Antibody variants against a DUF1842 domain-containing protein

A lone tryptophan stands out in the site this antibody Fv faces, a patch of strands and loops on a DUF1842 domain-containing protein from Desulfovibrionaceae. Every structure and binding outcome here is computed, and none is measured.

Target: MPKLIYALMCADLIIDKESSSTSFIRTIEHAVVPELPSVLPPVYFASLWDLEGNEEAPFTVSLNLTDPSGQTTLLGIQEVAPATTVLHKMNFQLPGLKVEAEGKHLVSVAIKNGDNWETMAELPIFVFKSEGTA

Starting antibody: VH: QVQLVQSGAEVKKPGASVKVSCKAFGYTFTKSHIHWVRQAPGQGLEWVGWINPKNGYTNYAQKFQGRVTMTRDTSISTAYMELSRLRSDDTAVYYCARHYDPLTGLDIWGQGTMVTVSS VL: DIQMTQSPSSVSASVGDRVTIACRASESILYNLNWYQQRPGKAPQLLIYAASFRQSGVPSRFSGSGSGTDFTLTINSLQPEDFATYYCQQRYSSHSTFGGGTKLEIK

In silico complex, binder last:
Amino acid sequence: MPKLIYALMCADLIIDKESSSTSFIRTIEHAVVPELPSVLPPVYFASLWDLEGNEEAPFTVSLNLTDPSGQTTLLGIQEVAPATTVLHKMNFQLPGLKVEAEGKHLVSVAIKNGDNWETMAELPIFVFKSEGTA
Amino acid sequence: QVQLVQSGAEVKKPGASVKVSCKAFGYTFTKSHIHWVRQAPGQGLEWVGWINPKNGYTNYAQKFQGRVTMTRDTSISTAYMELSRLRSDDTAVYYCARHYDPLTGLDIWGQGTMVTVSS
Amino acid sequence: DIQMTQSPSSVSASVGDRVTIACRASESILYNLNWYQQRPGKAPQLLIYAASFRQSGVPSRFSGSGSGTDFTLTINSLQPEDFATYYCQQRYSSHSTFGGGTKLEIK
Repeated sequence: MPKLIYALMCADLIIDKESSSTSFIRTIEHAVVPELPSVLPPVYFASLWDLEGNEEAPFTVSLNLTDPSGQTTLLGIQEVAPATTVLHKMNFQLPGLKVEAEGKHLVSVAIKNGDNWETMAELPIFVFKSEGTA
Repeated sequence: QVQLVQSGAEVKKPGASVKVSCKAFGYTFTKSHIHWVRQAPGQGLEWVGWINPKNGYTNYAQKFQGRVTMTRDTSISTAYMELSRLRSDDTAVYYCARHYDPLTGLDIWGQGTMVTVSS
Repeated sequence: DIQMTQSPSSVSASVGDRVTIACRASESILYNLNWYQQRPGKAPQLLIYAASFRQSGVPSRFSGSGSGTDFTLTINSLQPEDFATYYCQQRYSSHSTFGGGTKLEIK
């Protein structure tokens, strides 16, 4: 069973060619929008997984958005093929998140285990409407 | 066993209201949305809306806005759909269905409730 | 609302045949597409979720594919119990919608 090491949302990321290290550019915990509904600018969901000696077993990861009402939409699915490394970077580039209400949204990452999905992290993003001065 | 059990068939006149119940068994009622879907005779499936039993928030299809009210009673694990100002074209089987796992679809359906609207 | 268009509206086939049913969304819904089977007089049953994942207990002869706007359900080696009506559903937007259905009839 892969173990999630970190998960976060950011505006951009850089993977250094020399070190293979990731720099996260402007992490995202809230958004301020002039109106609702709105589509947020493009963002990344970045994660690192420890395969715990199971590098040859494929696994599937899903990313979901849950709004304040509890309605959930699927943002993406990625399958990891057998790999030669023990740590696996898995990033989702999202062209924009559609938000329809103010309040707490959750970006959730889950892995498939048999017939079931196990949530590994839930990242809050708080959406606020600006006061309309524009 | 996980199941949804609905109230029995109803015959109503135009202009009346109907309230259909949907009782959940075998799972934590507040951990899933309850959707309502109807099917007129010989027709396809039509989404009516959903309720989140945990907080009572609802979302209705535009066609039903102003005529449908969805409620729940968490103490008896029961969801309700009330449709007012009934018309003959509201004659349909009304299903409740749960959306339990956020990644899946409507995995458990009630048996359906026939609502007949006739003068 | 996102319009879901199924084709064909009906199909006649024999036991053992392979059938493909199409569903098209009016805008991209990513992978947020489910397939349901409804036998006459019964409630619908979930077959496929997230475009391609079989629900627990669904036979392997059912498979789904697609993303974005174009999706298909394929039934390999039809069985007598597969003669039913099939619906796609998008759950990408806050107002979910179903396709018009595809009736699969015995030839």

Numbering runs sequentially along each chain. Antibody residues are marked heavy-chain or light-chain, and the rest belong to the target. The parent is the best design so far.

1. Q: Heavy-chain W50 rests on S69 and hydrogen-bonds to Q71, while light-chain L30 lies against L75. Is heavy-chain W50H/light-chain L30R predicted to strengthen, weaken or preserve binding? A: Weaken it greatly, by this estimate. No reliable pose emerges. Losing nonpolar contact may matter, but neither change can be blamed alone.

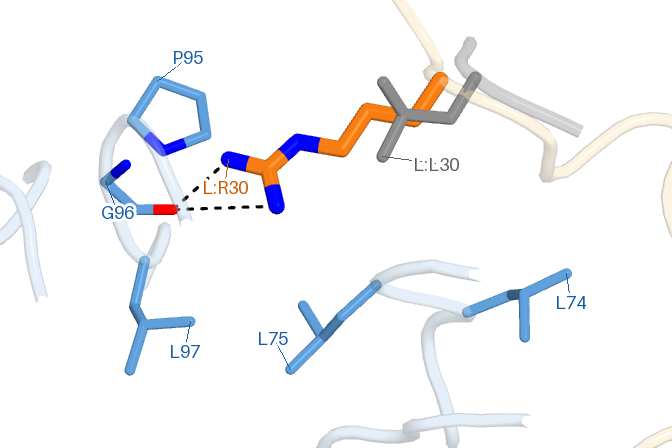
Light-chain L30R near target L74, L75 and L97, with the old side chain gray, the new one orange and target residues blue. The close-ups each come from a single predicted structure, whose polar contacts are dashed; the text goes by what most predictions agree on, which may be fewer bonds.

2. Q: Heavy-chain L103, in CDR-H3, touches S62, N64 and W117. Would L103I strengthen the modelled grip? A: Yes, and this variant becomes the parent. Isoleucine keeps S62 and W117, and the light-chain Y92 backbone gains a hydrogen bond to T73. Branching nearer the backbone may fit these strands better.

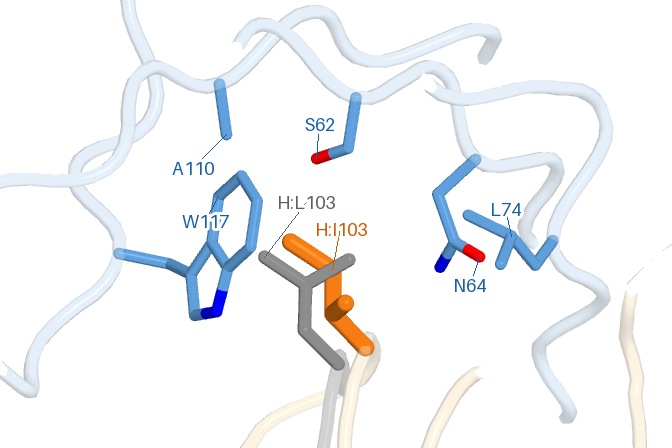
Heavy-chain L103I beside target S62, N64 and W117.

3. Q: Light-chain N32, in CDR-L1, lies against L74 and hydrogen-bonds to its backbone. Is N32Y better than the parent, worse or the same? A: Far worse, by prediction. The complex cannot be placed with confidence. A bulky ring probably cannot replace a small amide so close to the strand.

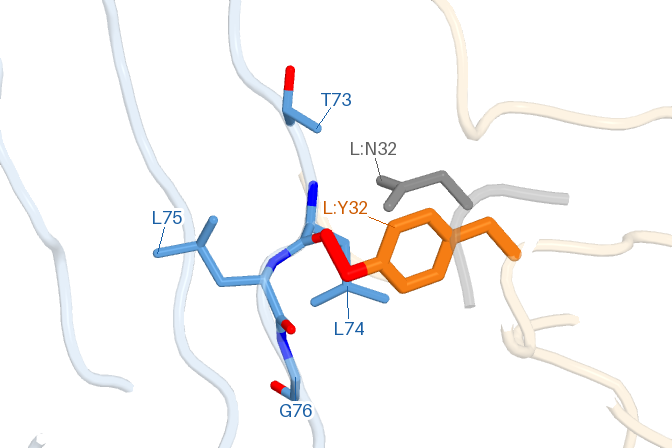
Light-chain N32Y beside target T73, L74 and L75.

4. Q: Light-chain L30 touches L75, and the backbone of light-chain S93 bonds to Q71. Tighter or looser predicted binding after L30P/S93R? A: Looser. Proline makes no lasting contact, and arginine keeps the Q71 bond but meets the similarly charged K98. Light-chain R91 and S94 lose bonds to T72 and E100. Either change could be responsible.

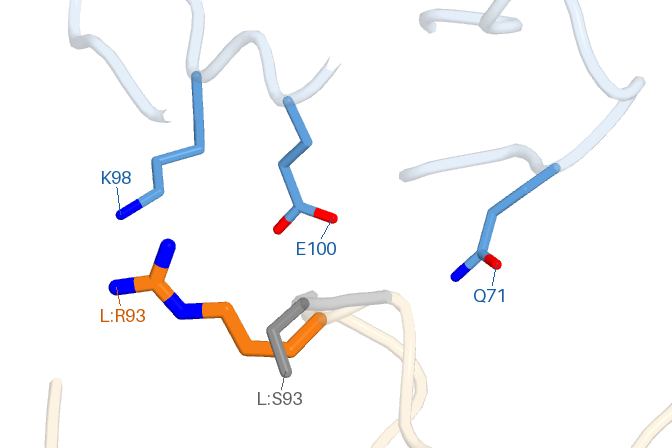
Light-chain S93R near target Q71, K98 and E100.

5. Q: Heavy-chain H99 grazes T72, and light-chain N32 holds the L74 backbone. Would heavy-chain H99S/light-chain N32V be expected to mature affinity? A: No, predicted affinity erodes sharply, with no dependable pose. Valine's side chain cannot hydrogen-bond, a plausible cause, though the heavy-chain change may contribute.

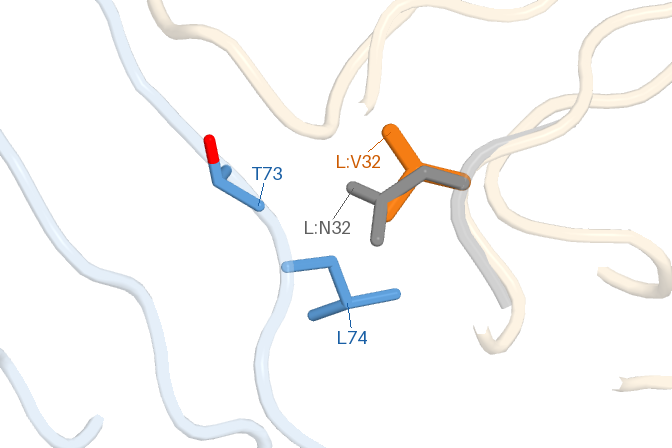
Light-chain N32V, laid onto the parent's pose, beside target T73 and L74.

6. Q: Light-chain A50, in CDR-L2, only brushes L74. Were the binder to carry A50Y, how would it fare? A: Likely worse than the parent. Tyrosine reaches L74, G76 and I77 and bonds to the G76 backbone, but light-chain S93 loses its Q71 bond. The added bulk may shift neighbouring loops.

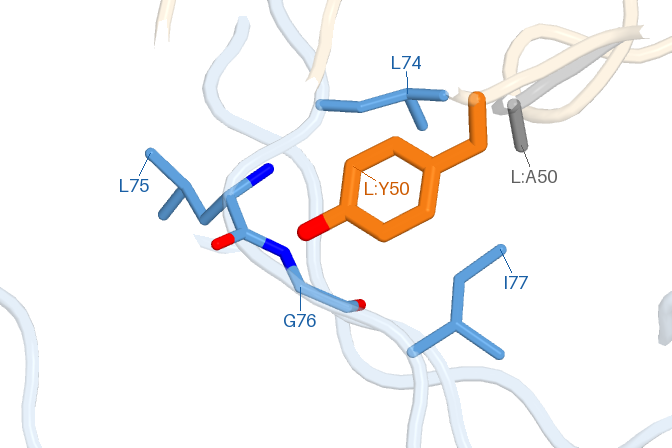
Light-chain A50Y beside target L74, G76 and I77.

7. Q: Heavy-chain N59, in CDR-H2, scarcely reaches Q71. Is N59T estimated to strengthen, weaken or preserve binding? A: Roughly preserve it, by this estimate, so the parent stays. Threonine has no consistent partner, and light-chain Y49 stops leaning on W117. The position appears peripheral.

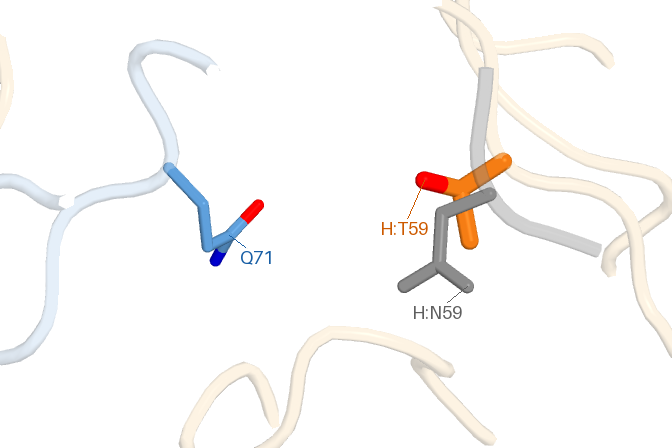
Heavy-chain N59T near target Q71.

8. Q: Light-chain S93, in CDR-L3, bonds to Q71 through its backbone. Would S93K strengthen the computed grip? A: No, it weakens it. Lysine lies against K98 and E100, while light-chain R91, Y92 and S94 lose contacts. As with arginine, positive charge beside K98 probably unsettles the loop.

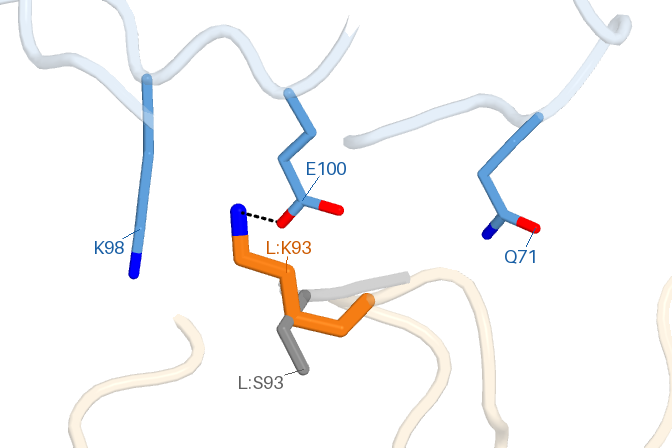
Light-chain S93K near target Q71, K98 and E100.

9. Q: Light-chain S93 still offers only that Q71 bond. Is S93Y better than the parent, worse or the same? A: Far better, by prediction, and it is carried forward. Tyrosine nestles against L65, T73, K98 and E100 and hydrogen-bonds to the K98 backbone, while its own backbone bonds to Q71 and T73. An uncharged ring with a polar tip seems to fill space that serine leaves empty.

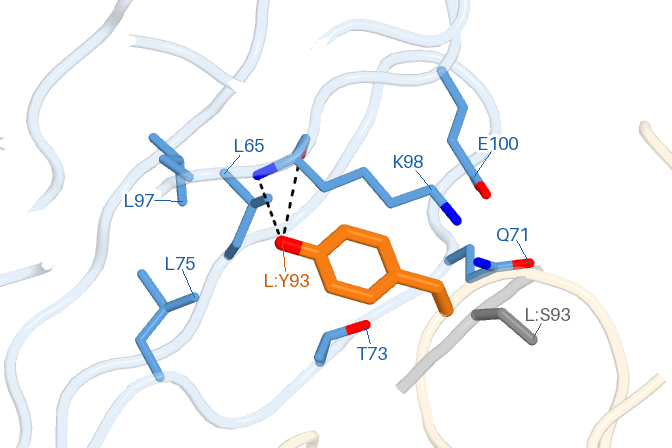
Light-chain S93Y among target L65, T73, K98 and E100.

10. Q: Heavy-chain W50, in CDR-H2, covers S69 and Q71. Tighter or looser modelled binding after W50Q? A: Neither, really, and the parent stays. Glutamine hydrogen-bonds to Q71, while heavy-chain I103 parts from L74. The polar bond may offset the lost packing.

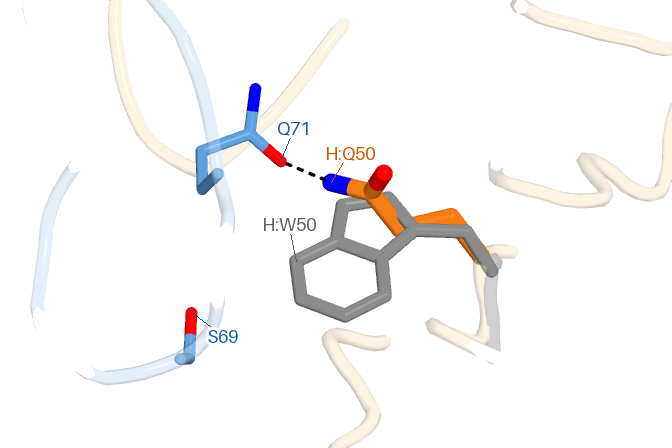
Heavy-chain W50Q beside target S69 and Q71.

11. Q: Light-chain S94 hydrogen-bonds to E100. Would S94K be predicted to mature affinity? A: No, computed affinity erodes. Despite its opposite charge, lysine only skims E100, along with Q71, and heavy-chain N52 loses its bond to the S69 backbone. The short serine probably suits the distance better.

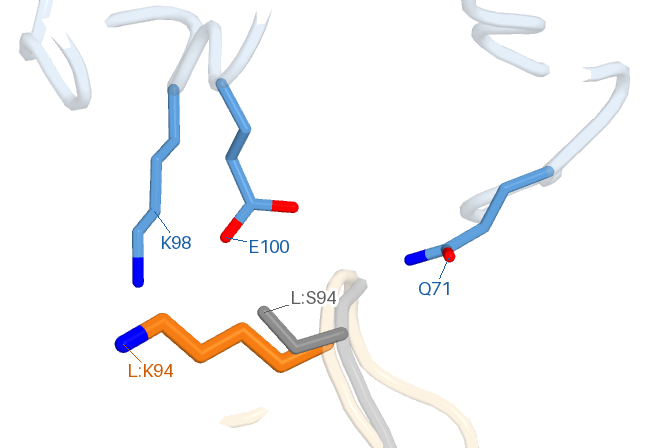
Light-chain S94K near target Q71, K98 and E100.

12. Q: In the current parent, heavy-chain N59 hydrogen-bonds to Q71. How would the binder fare with N59T now? A: Likely on par with the parent, which is kept. Threonine again finds no stable contact, suggesting that this bond adds little.

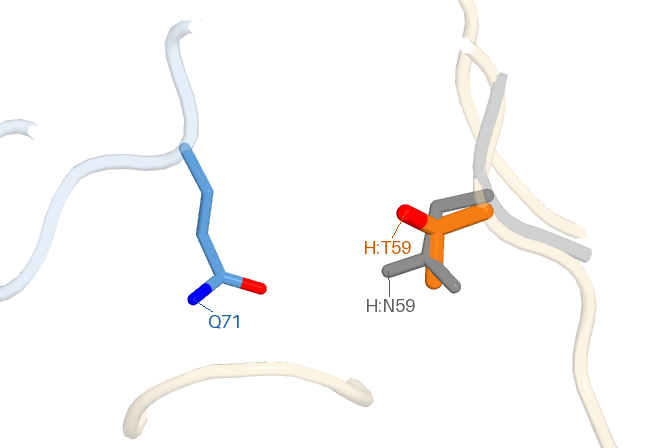
Heavy-chain N59T beside target Q71.

13. Q: Light-chain N32 still touches L74 and bonds to its backbone. Is N32D predicted to strengthen, weaken or preserve binding? A: Weaken it severely, by this estimate. Aspartate retains both contacts, yet heavy-chain N52, heavy-chain I103 and light-chain Y93 each lose one. The local contacts do not explain the drop, though burying a charge against leucine may be costly.

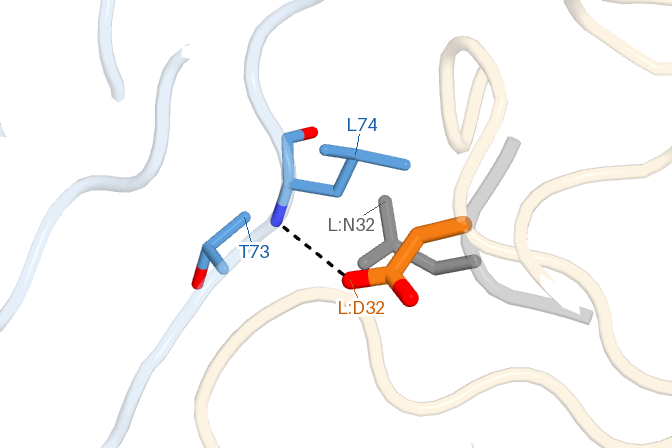
Light-chain N32D beside target T73 and L74.

14. Q: Heavy-chain H33, in CDR-H1, touches G70 and bonds to its backbone, while heavy-chain T104, in CDR-H3, grazes W117. Would H33T/T104K strengthen the predicted grip? A: Yes, and both changes enter the parent. The new threonine just brushes G70, the lysine bonds to the D115 backbone, and heavy-chain N59 loses its Q71 bond. Lysine may suit that acidic loop, but neither change is tested alone.

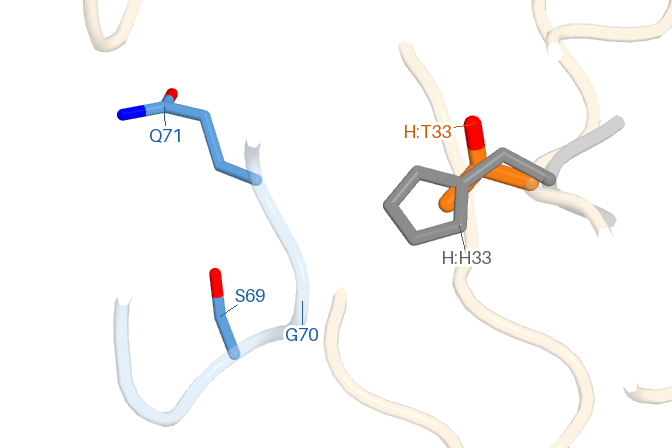
Heavy-chain H33T near target S69, G70 and Q71.

15. Q: Light-chain Y93 contacts L65, T73, K98 and E100. Is Y93N better than the parent, worse or the same? A: Worse, by prediction. Asparagine makes only a backbone bond to Q71, and contacts elsewhere are both gained and lost. Polarity alone apparently cannot replace the ring's reach.

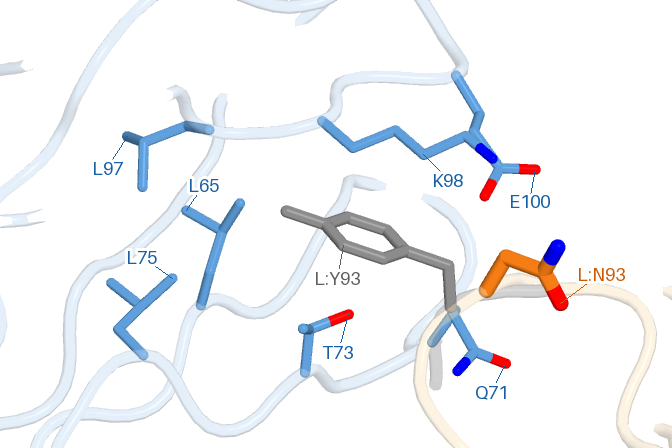
Light-chain Y93N among target L65, Q71, T73 and K98.

16. Q: Light-chain Y93 also hydrogen-bonds to T73 and K98. Tighter or looser computed binding after Y93S? A: Looser. Serine hardly reaches Q71, and light-chain S94 loses its backbone bond there. New contacts from heavy-chain P102 and light-chain Y92 seem not to repay the loss of the ring.

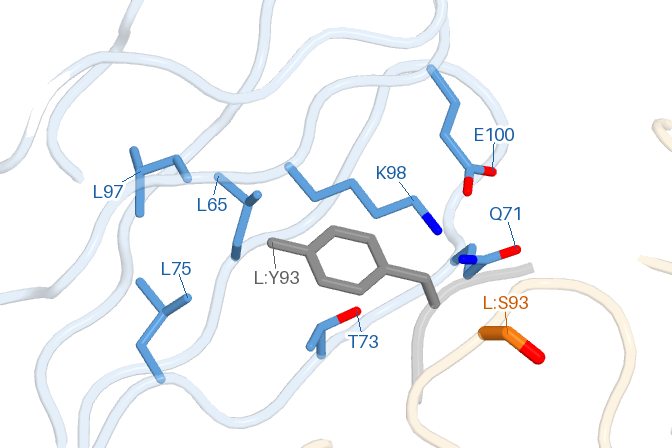
Light-chain Y93S among target L65, Q71, T73 and K98.

The best design carries heavy-chain H33T/L103I/T104K and light-chain S93Y. It is predicted to bind far better than the start, with a confidently modelled interface.

Final antibody: VH: QVQLVQSGAEVKKPGASVKVSCKAFGYTFTKSTIHWVRQAPGQGLEWVGWINPKNGYTNYAQKFQGRVTMTRDTSISTAYMELSRLRSDDTAVYYCARHYDPIKGLDIWGQGTMVTVSS VL: DIQMTQSPSSVSASVGDRVTIACRASESILYNLNWYQQRPGKAPQLLIYAASFRQSGVPSRFSGSGSGTDFTLTINSLQPEDFATYYCQQRYYSHSTFGGGTKLEIK

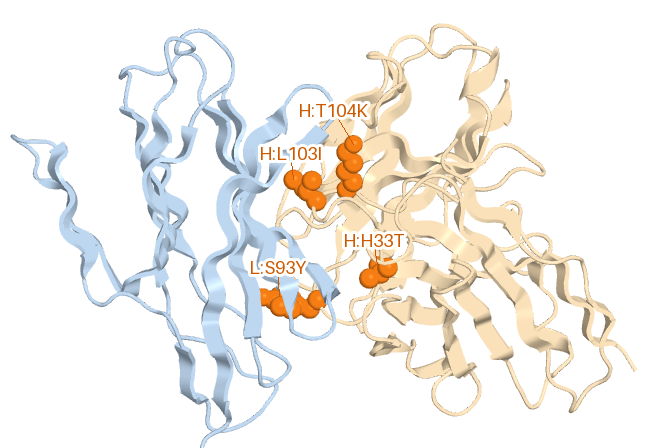
The final complex, with the target pale blue, the binder pale orange and side chains that differ from the start as orange spheres.

The predictions favor a binder that hydrogen-bonds along the target's backbone from S69 to L74 and covers the nonpolar surface nearby. They prefer tyrosine at light-chain 93, reaching L65 and K98, neutral asparagine at light-chain 32 against L74, and a short serine at light-chain 94 for E100. Around W117, the best design places heavy-chain I103 and the aromatic light-chain Y49 and F53. Heavy-chain K104, bonding to D115, is favored together with heavy-chain T33.

Heavy-chain 50 tolerates glutamine, and heavy-chain 59 tolerates threonine. The predictions disfavor positive charge at light-chain 93 or 94, small polar replacements for light-chain Y93, a large ring at light-chain 50, and bulk or negative charge at light-chain 32.